# Editing an antibody Fv against Acinetobacter acyl carrier protein

The target is acyl carrier protein from Acinetobacter, a small protein that carries growing chains during fatty acid synthesis.

Target sequence: MNSEKTIEDRLKTVIKEKFGLVEMRPSTSLVEDLHFDGQDTLDLSMAIEAEFGFEVQDEEMEKIDTFQSLVDYVTNKG

The binder, an antibody Fv, faces a site of loops and adjoining helices that mixes hydrophobic and charged side chains.

Starting design: VH: QVQLVQSGAEVKKPGASVKVSCKASGYTFQKLYINWVRQAPGQGLEWMGWINPSSGDTDYAQKVQGRVTMTADTSTSTAYMDLRSLRSDDTAVYYCARSTKPSKNSGILVWGQGTTVTVSS VL: DIVMTQTPLSLSVTPGQPASISCKSSQSLLDSDGINYLYWYLQKPGQPPQLLIYDGSNRVSGVPDRFSGSGSGTDFTLKISRVEAEDVGIYYCMQGIQTPYTFGQGTKVEIK

Computed backbone of the complex, before any changes:
């Protein structure tokens, strides 16, 4: 049985496995600090859907600017 | 997997220059900064500077200011550190290492294997 | 430049016993964002440094929980609750609040 991982830890794992990125704080901006473009955002949306089992809308993803806001978004969906 | 692979060992004479390469793989090279850190034999770690590969912006430690040039080639995902006017006290292992931008630095997490540079007459 | 001072410079520890390393900075590492820009590294023989603790107290994913960081401002501590053979090496603290980033002198940890 897996110990319960936080949503934050699961998201860090998703981002590490998909993008090779591990250098994140709550305030890290996906666009400004990690330089995500449209393809990266799409890839992230798909990886989140696969990990968490809910649909991510393009409009919702556009509102997400920091790692913490991504954590909050996923938390509120679940 | 994320890797930083550095060029091989160098033996140089005082007054010469050395250029160490650092090839990145497993991530989009221009998304993160490359730091250079050196370690003299039996000594601690000394930060030399960083480069932002996307802009070419750099910041150098004052001790090496004027003797170092850091560059990045995004087409080959390779960073370079060129150290000129070498002295015997530049003998060290030189590491490249990846981090986020300085104002949000969460630590220097991914390191290359190191390049030994020996400066001797 | 910010001076980072580590004590002790050398530790010889019986396996399974605790170890504690102090790091003091010449200026506060606590920024207005509430983050202590203090990092702990282990350098095992023949290897590059590896990050253990970031922001003073946060373990990097995969680092065993016997490693813990504490402190704030100018005084920081790395503790190893039960030293194991794989923990041998040189431990460095680093400040990342301003360039040039600076490291402590290192603390060599050995098993006796």
């Amino acid at each position: 049985m897996n110990s319960e991982k936080t949503i934050e830890d699961r998201l860090k794992t998703v981002i590490k496995e998909k993008f090779g990125l591990v250098e994140m704080r709550p305030s890290t901006s996906l666009v400004e600090d990690l330089h995500f473009d449209g393809q990266d955002t799409l890839d992230l949306s798909m990886a989140i859907e696969a990990e968490f089992g809910f649909e991510v809308q393009d409009e919702e993803m556009e509102k997400i600017d920091t790692f913490q806001s991504l954590v909050d978004y996923v938390t509120n969906k679940g | 997997q994320v890797q930083l692979v550095q060029s091989g060992a160098e033996v140089k004479k005082p007054g010469a220059s050395v250029k160490v390469s650092c090839k990145a793989s497993g991530y989009t090279f221009q998304k993160l900064y490359i730091n250079w850190v050196r370690q003299a034999p039996g000594q601690g770690l000394e930060w030399m500077g960083w480069i932002n590969p996307s802009s070419g912006d750099t910041d150098y430690a004052q001790k090496v200011q004027g003797r170092v040039t850091m560059t990045a080639d995004t087409s080959t995902s390779t960073a370079y550190m060129d150290l000129r006017s070498l002295r015997s006290d530049d003998t060290a292992v030189y590491y490249c290492a990846r981090s986020t931008k300085p104002s949000k630095n969460s630590g220097i997490l991914v390191w290359g294997q190191g390049t030994t540079v020996t400066v001797s007459s | 430049d910010i001076v980072m001072t580590q004590t002790p410079l050398s530790l010889s520890v019986t396996p399974g016993q605790p170890a504690s390393i102090s790091c003091k900075s010449s200026q506060s590492l606590l920024d207005s964002d509430g983050i202590n820009y203090l990092y702990w590294y282990l350098q095992k023989p023949g290897q590059p440094p590896q990050l253990l603790i970031y922001d003073g107290s946060n373990r990097v994913s995969g680092v065993p929980d016997r490693f813990s960081g504490s402190g704030s401002g100018t005084d920081f501590t790395l503790k190893i609750s039960r030293v194991e053979a794989e923990d041998v090496g040189i431990y460095y603290c680093m400040q990342g609040i301003q360039t040039p980033y600076t490291f402590g002198q290192g603390t060599k940890v050995e098993i006796k």

Binder residues carry the prefix H: (heavy chain) or L: (light chain), and target residues have none. Numbering runs sequentially along each chain and follows no antibody convention. Every structure and every verdict on binding here is computed rather than measured.

## H:Y27A with H:N105S

H:Y27 in CDR-H1 grazes F19 and G20, while H:N105 in CDR-H3 hydrogen-bonds to R25 through its backbone. What happens when they shrink to alanine and serine?

Prediction: The variant underperforms the starting design in silico, and the model cannot place it reliably. Either side chain may help shape its loop, but their effects cannot be separated.

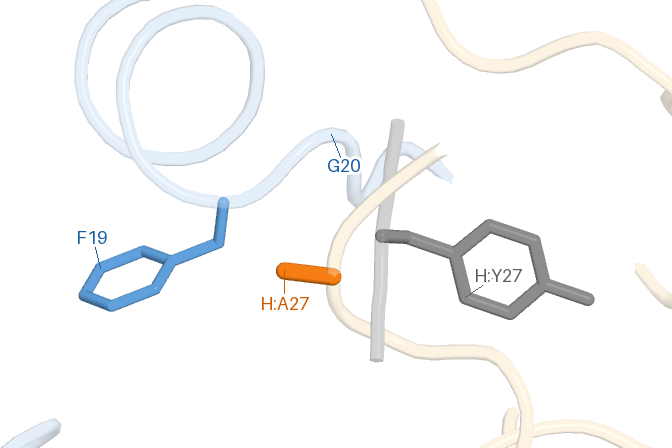
H:Y27A near F19 and G20, overlaid on the earlier design's pose, with the old side chain gray, the new one orange and target residues blue. Only one of the repeated predictions is pictured each time, with dashes for its possible hydrogen bonds; a bond that most other predictions lack is treated as absent in the text.

## L:D55E

L:D55 in CDR-L2 forms a salt bridge with R25. How does glutamate fare in its place?

Prediction: The predicted effect is negative, with no dependable pose. The charge is unchanged, which suggests that glutamate's extra length fits poorly beside R25.

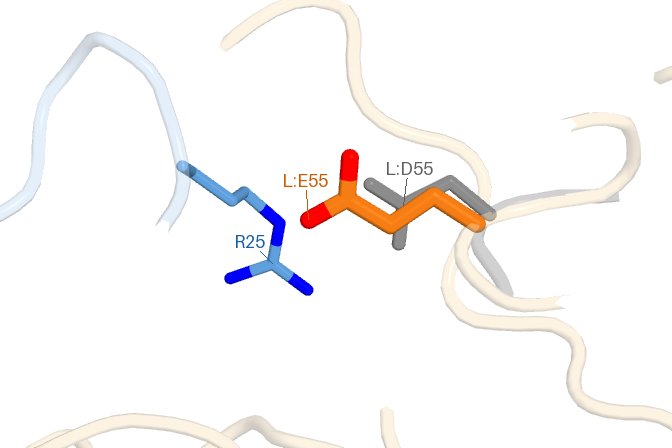
L:D55E with R25, overlaid on the earlier design's pose.

## H:S106Q

H:S106 in CDR-H3 lightly brushes E23, M24 and R25. What does a longer polar residue, glutamine, do here?

Prediction: By the model, this variant is far less likely to bind. Its placement is uncertain, but a loop lying so close to the target may lack room for glutamine.

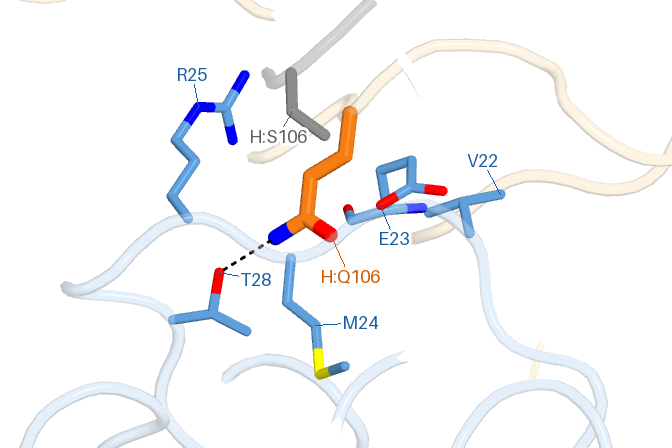
H:S106Q with V22, E23, M24, R25 and T28.

## H:S106R

The same serine, beside acidic E23 and basic R25, now becomes arginine. How is a positive charge received?

Prediction: The predicted effect is strongly negative, and no reliable pose emerges. Bulk is again a plausible cause, perhaps compounded by repulsion from R25.

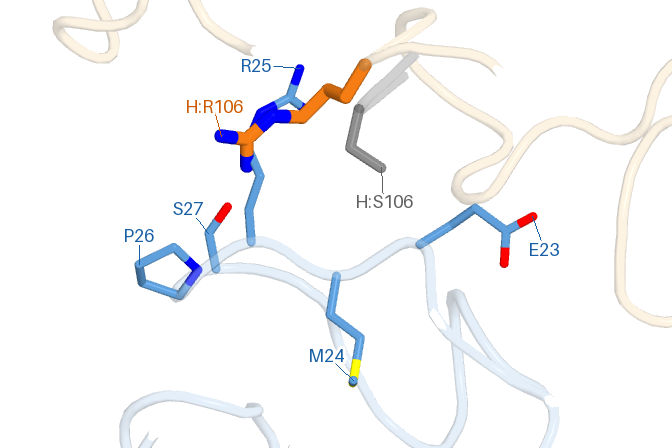
H:S106R with target residues E23 through S27, overlaid on the earlier design's pose.

## H:K31R

H:K31 in CDR-H1 rests against H35, hydrogen-bonds to its backbone and forms a salt bridge with D40. What follows from exchanging lysine for arginine?

Prediction: The variant outperforms the start in silico and becomes the best design so far, so H:K31R is carried forward. Arginine keeps the D40 salt bridge, hydrogen-bonds to the backbone of L34 and lies against L21, L34 and F36. Its broad, flat guanidinium group probably lets it cover this hydrophobic patch while still pairing with the acid.

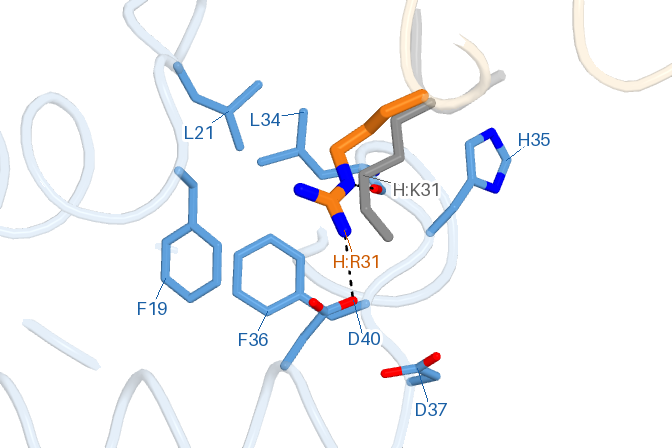
H:K31R among target residues including L21, L34, H35, F36 and D40.

## H:K104L

In the best design so far, H:K104 in CDR-H3 leans on D33, forms a salt bridge with it and makes a backbone hydrogen bond to R25. How does leucine compare?

Prediction: Leucine underperforms by a wide margin in silico. It keeps the backbone bond and still touches D33, but the salt bridge goes, and H:T100 loses contact with E23. A hydrophobic group seems a poor substitute for a positive charge beside this aspartate.

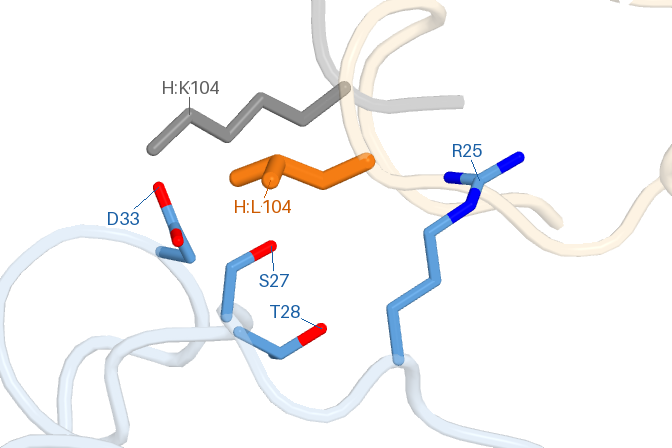
H:K104L with R25, S27, T28 and D33.

## H:R98K with H:S106N

H:R98 in CDR-H3 hydrogen-bonds to the G20 backbone and forms a salt bridge with E23. H:S106 now contacts E23 and hydrogen-bonds to R25. What if they become lysine and asparagine?

Prediction: Binding is much less likely, by the model, which finds no trustworthy pose. Lysine may fail to span both of arginine's partners, and asparagine may crowd the loop, but neither edit can be blamed alone.

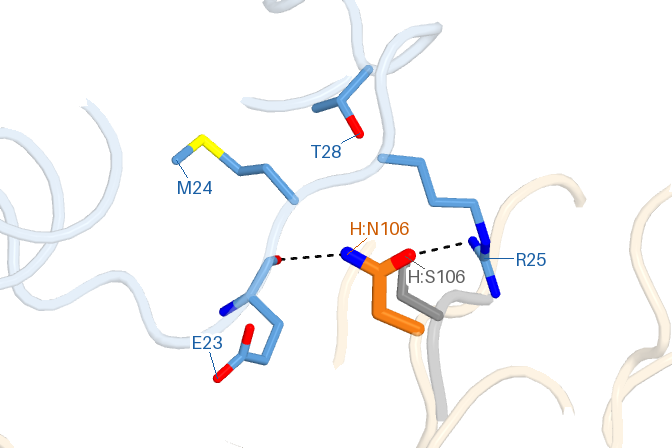
H:S106N with E23, M24, R25 and T28.

## H:L109H

H:L109 in CDR-H3 sits against V22. What does a histidine ring do in this position?

Prediction: The predicted effect is positive, and H:L109H joins H:K31R in the best design so far. Histidine touches both V22 and E23, although H:S106 no longer rests on E23. A flat ring may cover this stretch of target loop better than branched leucine does.

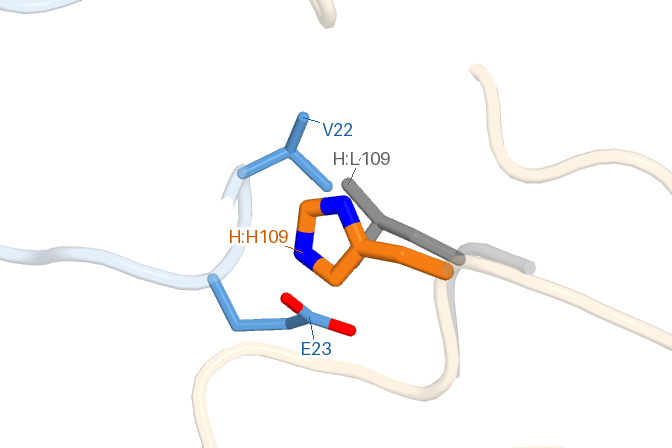
H:L109H with V22 and E23.

## H:S106I

At this stage H:S106 hydrogen-bonds to the backbone of E23. How does hydrophobic isoleucine fare there?

Prediction: It underperforms heavily in silico. Isoleucine lies against E23 without the hydrogen bond, and the interface shifts. H:R98 loses its salt bridge to E23, H:T100 its contact with E23, and H:R31 its contact with L21. New contacts from H:K101 to E32, and from L:Y54 and L:S61 to E23, do not compensate. Every replacement for this serine is larger, so limited space is the likely common cause.

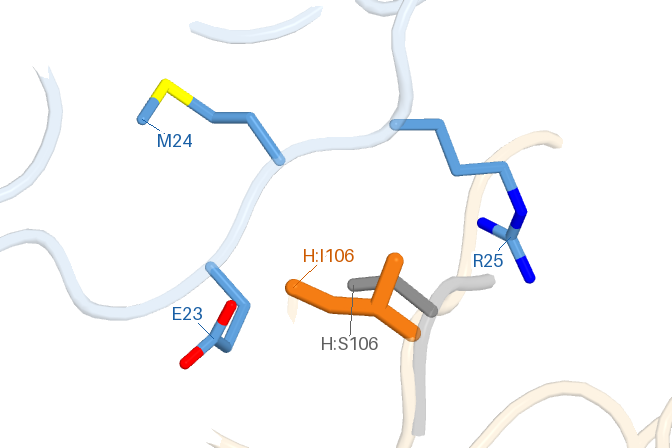
H:S106I with E23, M24 and R25.

## H:L32E with H:K104Q

H:L32 in CDR-H1 nestles against L21, and H:K104 makes its backbone hydrogen bond to R25. What comes of changing them to glutamate and glutamine?

Prediction: The pair has a large negative predicted effect and leaves the pose unresolved. Glutamate puts a charge beside hydrophobic L21, and glutamine removes one near D33. Either or both could be responsible.

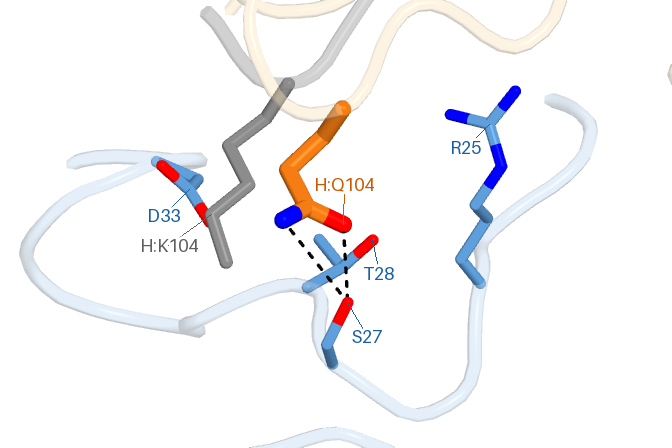
H:K104Q with R25, S27, T28 and D33.

## H:V110Y

H:V110 in CDR-H3 only just reaches E23. What does the much larger tyrosine do?

Prediction: The modelled effect is neutral, and the edit is not kept. Tyrosine settles against V22, so there appears to be room here, but an added contact need not improve a design.

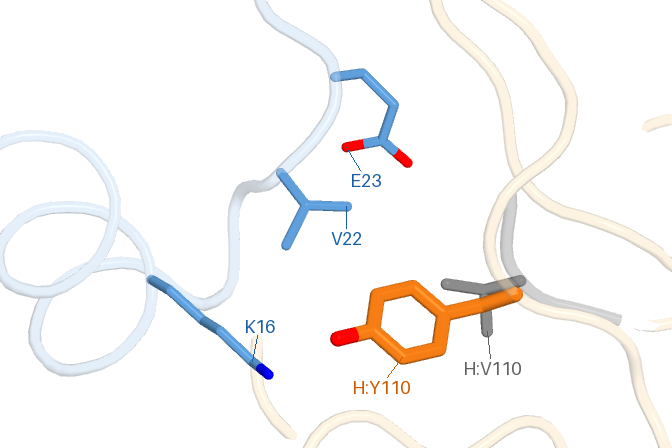
H:V110Y with K16, V22 and E23.

## L:Y39A

L:Y39 in CDR-L1 hydrogen-bonds to R25. What happens when it is trimmed to alanine?

Prediction: The model rates the variant far less likely to bind and cannot settle on its placement. Alanine lacks both the hydroxyl and the ring, so the cost may reflect lost support for neighbouring loops as well as the missing bond.

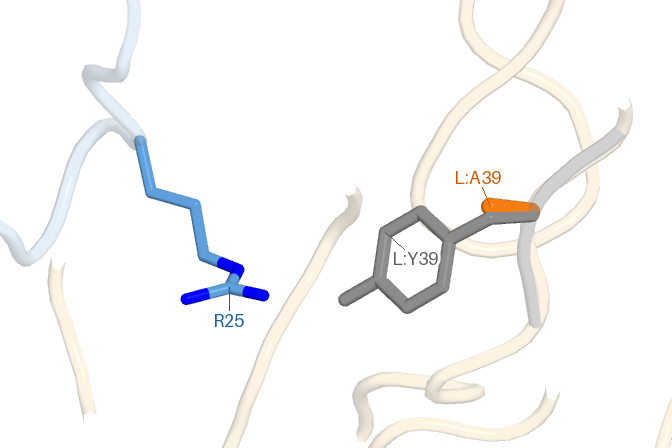
L:Y39A with R25, overlaid on the earlier design's pose.

## H:I108M with H:H109F

In CDR-H3, H:I108 has no consistent contact with the target, while H:H109 touches V22 and E23. How do methionine and phenylalanine perform in their places?

Prediction: This variant outperforms the best design so far in silico, and both edits are carried forward. Phenylalanine keeps the V22 and E23 contacts, and methionine makes no lasting one. Elsewhere, H:K104 regains its D33 salt bridge and H:S106 rests on E23 again, while L:Y39 loses its hydrogen bond to R25, suggesting that this bond is dispensable. A more hydrophobic ring may suit V22, or methionine may adjust the loop, so credit belongs to the pair.

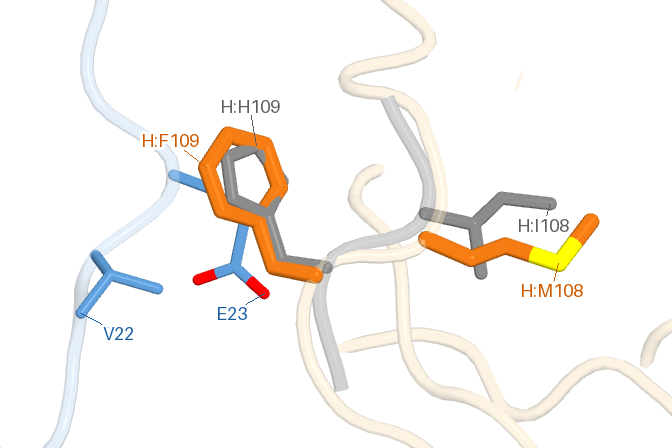
H:I108M and H:H109F with V22 and E23.

## H:K104N

H:K104 now touches D33, pairs with its charge and keeps the backbone bond to R25. What is the effect of short, polar asparagine?

Prediction: The predicted effect is sharply negative. Asparagine retains the backbone bond and the D33 contact, and hydrogen-bonds to T28 and D33. However, the salt bridge disappears, as do the H:N105 bond to R25 and the H:S106 contact with E23. Every replacement tried here is uncharged, which points to lysine's charge, and perhaps its reach, as what matters.

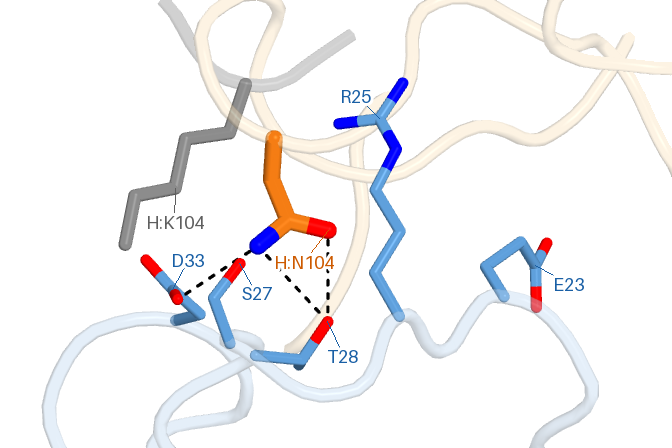
H:K104N with E23, R25, S27, T28 and D33.

## L:Y37V

L:Y37 in CDR-L1 makes only glancing contact with R25. How does valine compare?

Prediction: Valine greatly underperforms in silico. It still skims R25, so the local contact does not explain the result. H:Y27 loses contact with G20, H:N105 with R25 and H:S106 with E23, suggesting that the tyrosine helps position the heavy-chain loops indirectly.

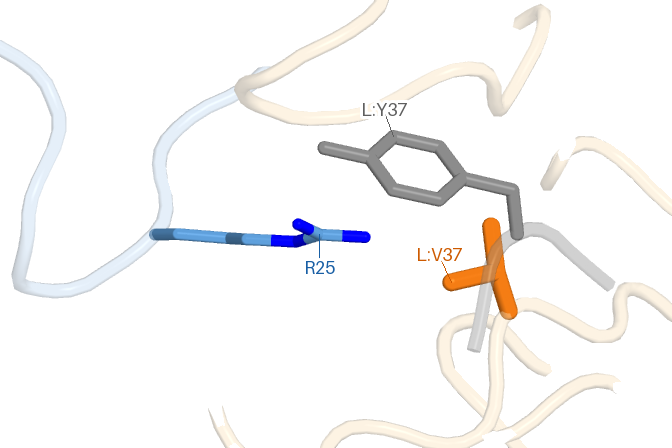
L:Y37V with R25.

## The design with H:K31R, H:I108M and H:L109F

The best design overall carries these edits and, by the model, is far more likely to bind than the start. Its interface is predicted with confidence.

Final design: VH: QVQLVQSGAEVKKPGASVKVSCKASGYTFQRLYINWVRQAPGQGLEWMGWINPSSGDTDYAQKVQGRVTMTADTSTSTAYMDLRSLRSDDTAVYYCARSTKPSKNSGMFVWGQGTTVTVSS VL: DIVMTQTPLSLSVTPGQPASISCKSSQSLLDSDGINYLYWYLQKPGQPPQLLIYDGSNRVSGVPDRFSGSGSGTDFTLKISRVEAEDVGIYYCMQGIQTPYTFGQGTKVEIK

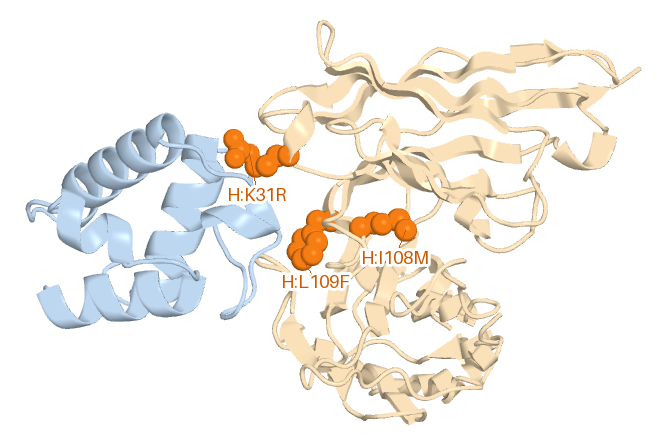
The whole final complex, with the target pale blue, the binder pale orange and side chains that differ from the start as orange spheres.

## What this target wants from a binder

The predictions favor positive side chains facing the target's acids: H:R31 at D40, H:R98 at E23, and H:K101 and H:K104 at D33. At H:31 they prefer arginine, which also covers L21, L34 and F36. The target's R25 is met by the short acid L:D55, by L:I35 and by the backbone of H:K104 and H:N105.

Along G20 to E23, the favored design offers hydrophobic surface from H:V2, H:Y27, H:L32 and a ring at H:109, with phenylalanine alongside H:M108 faring best. The predictions also favor a small serine at H:106 and tyrosines at L:37 and L:39, even though those rings make little direct contact in the final design.

By the model, the edits to avoid are enlarging H:S106, removing the charge of H:K104, lengthening L:D55 and trimming either of those light-chain tyrosines.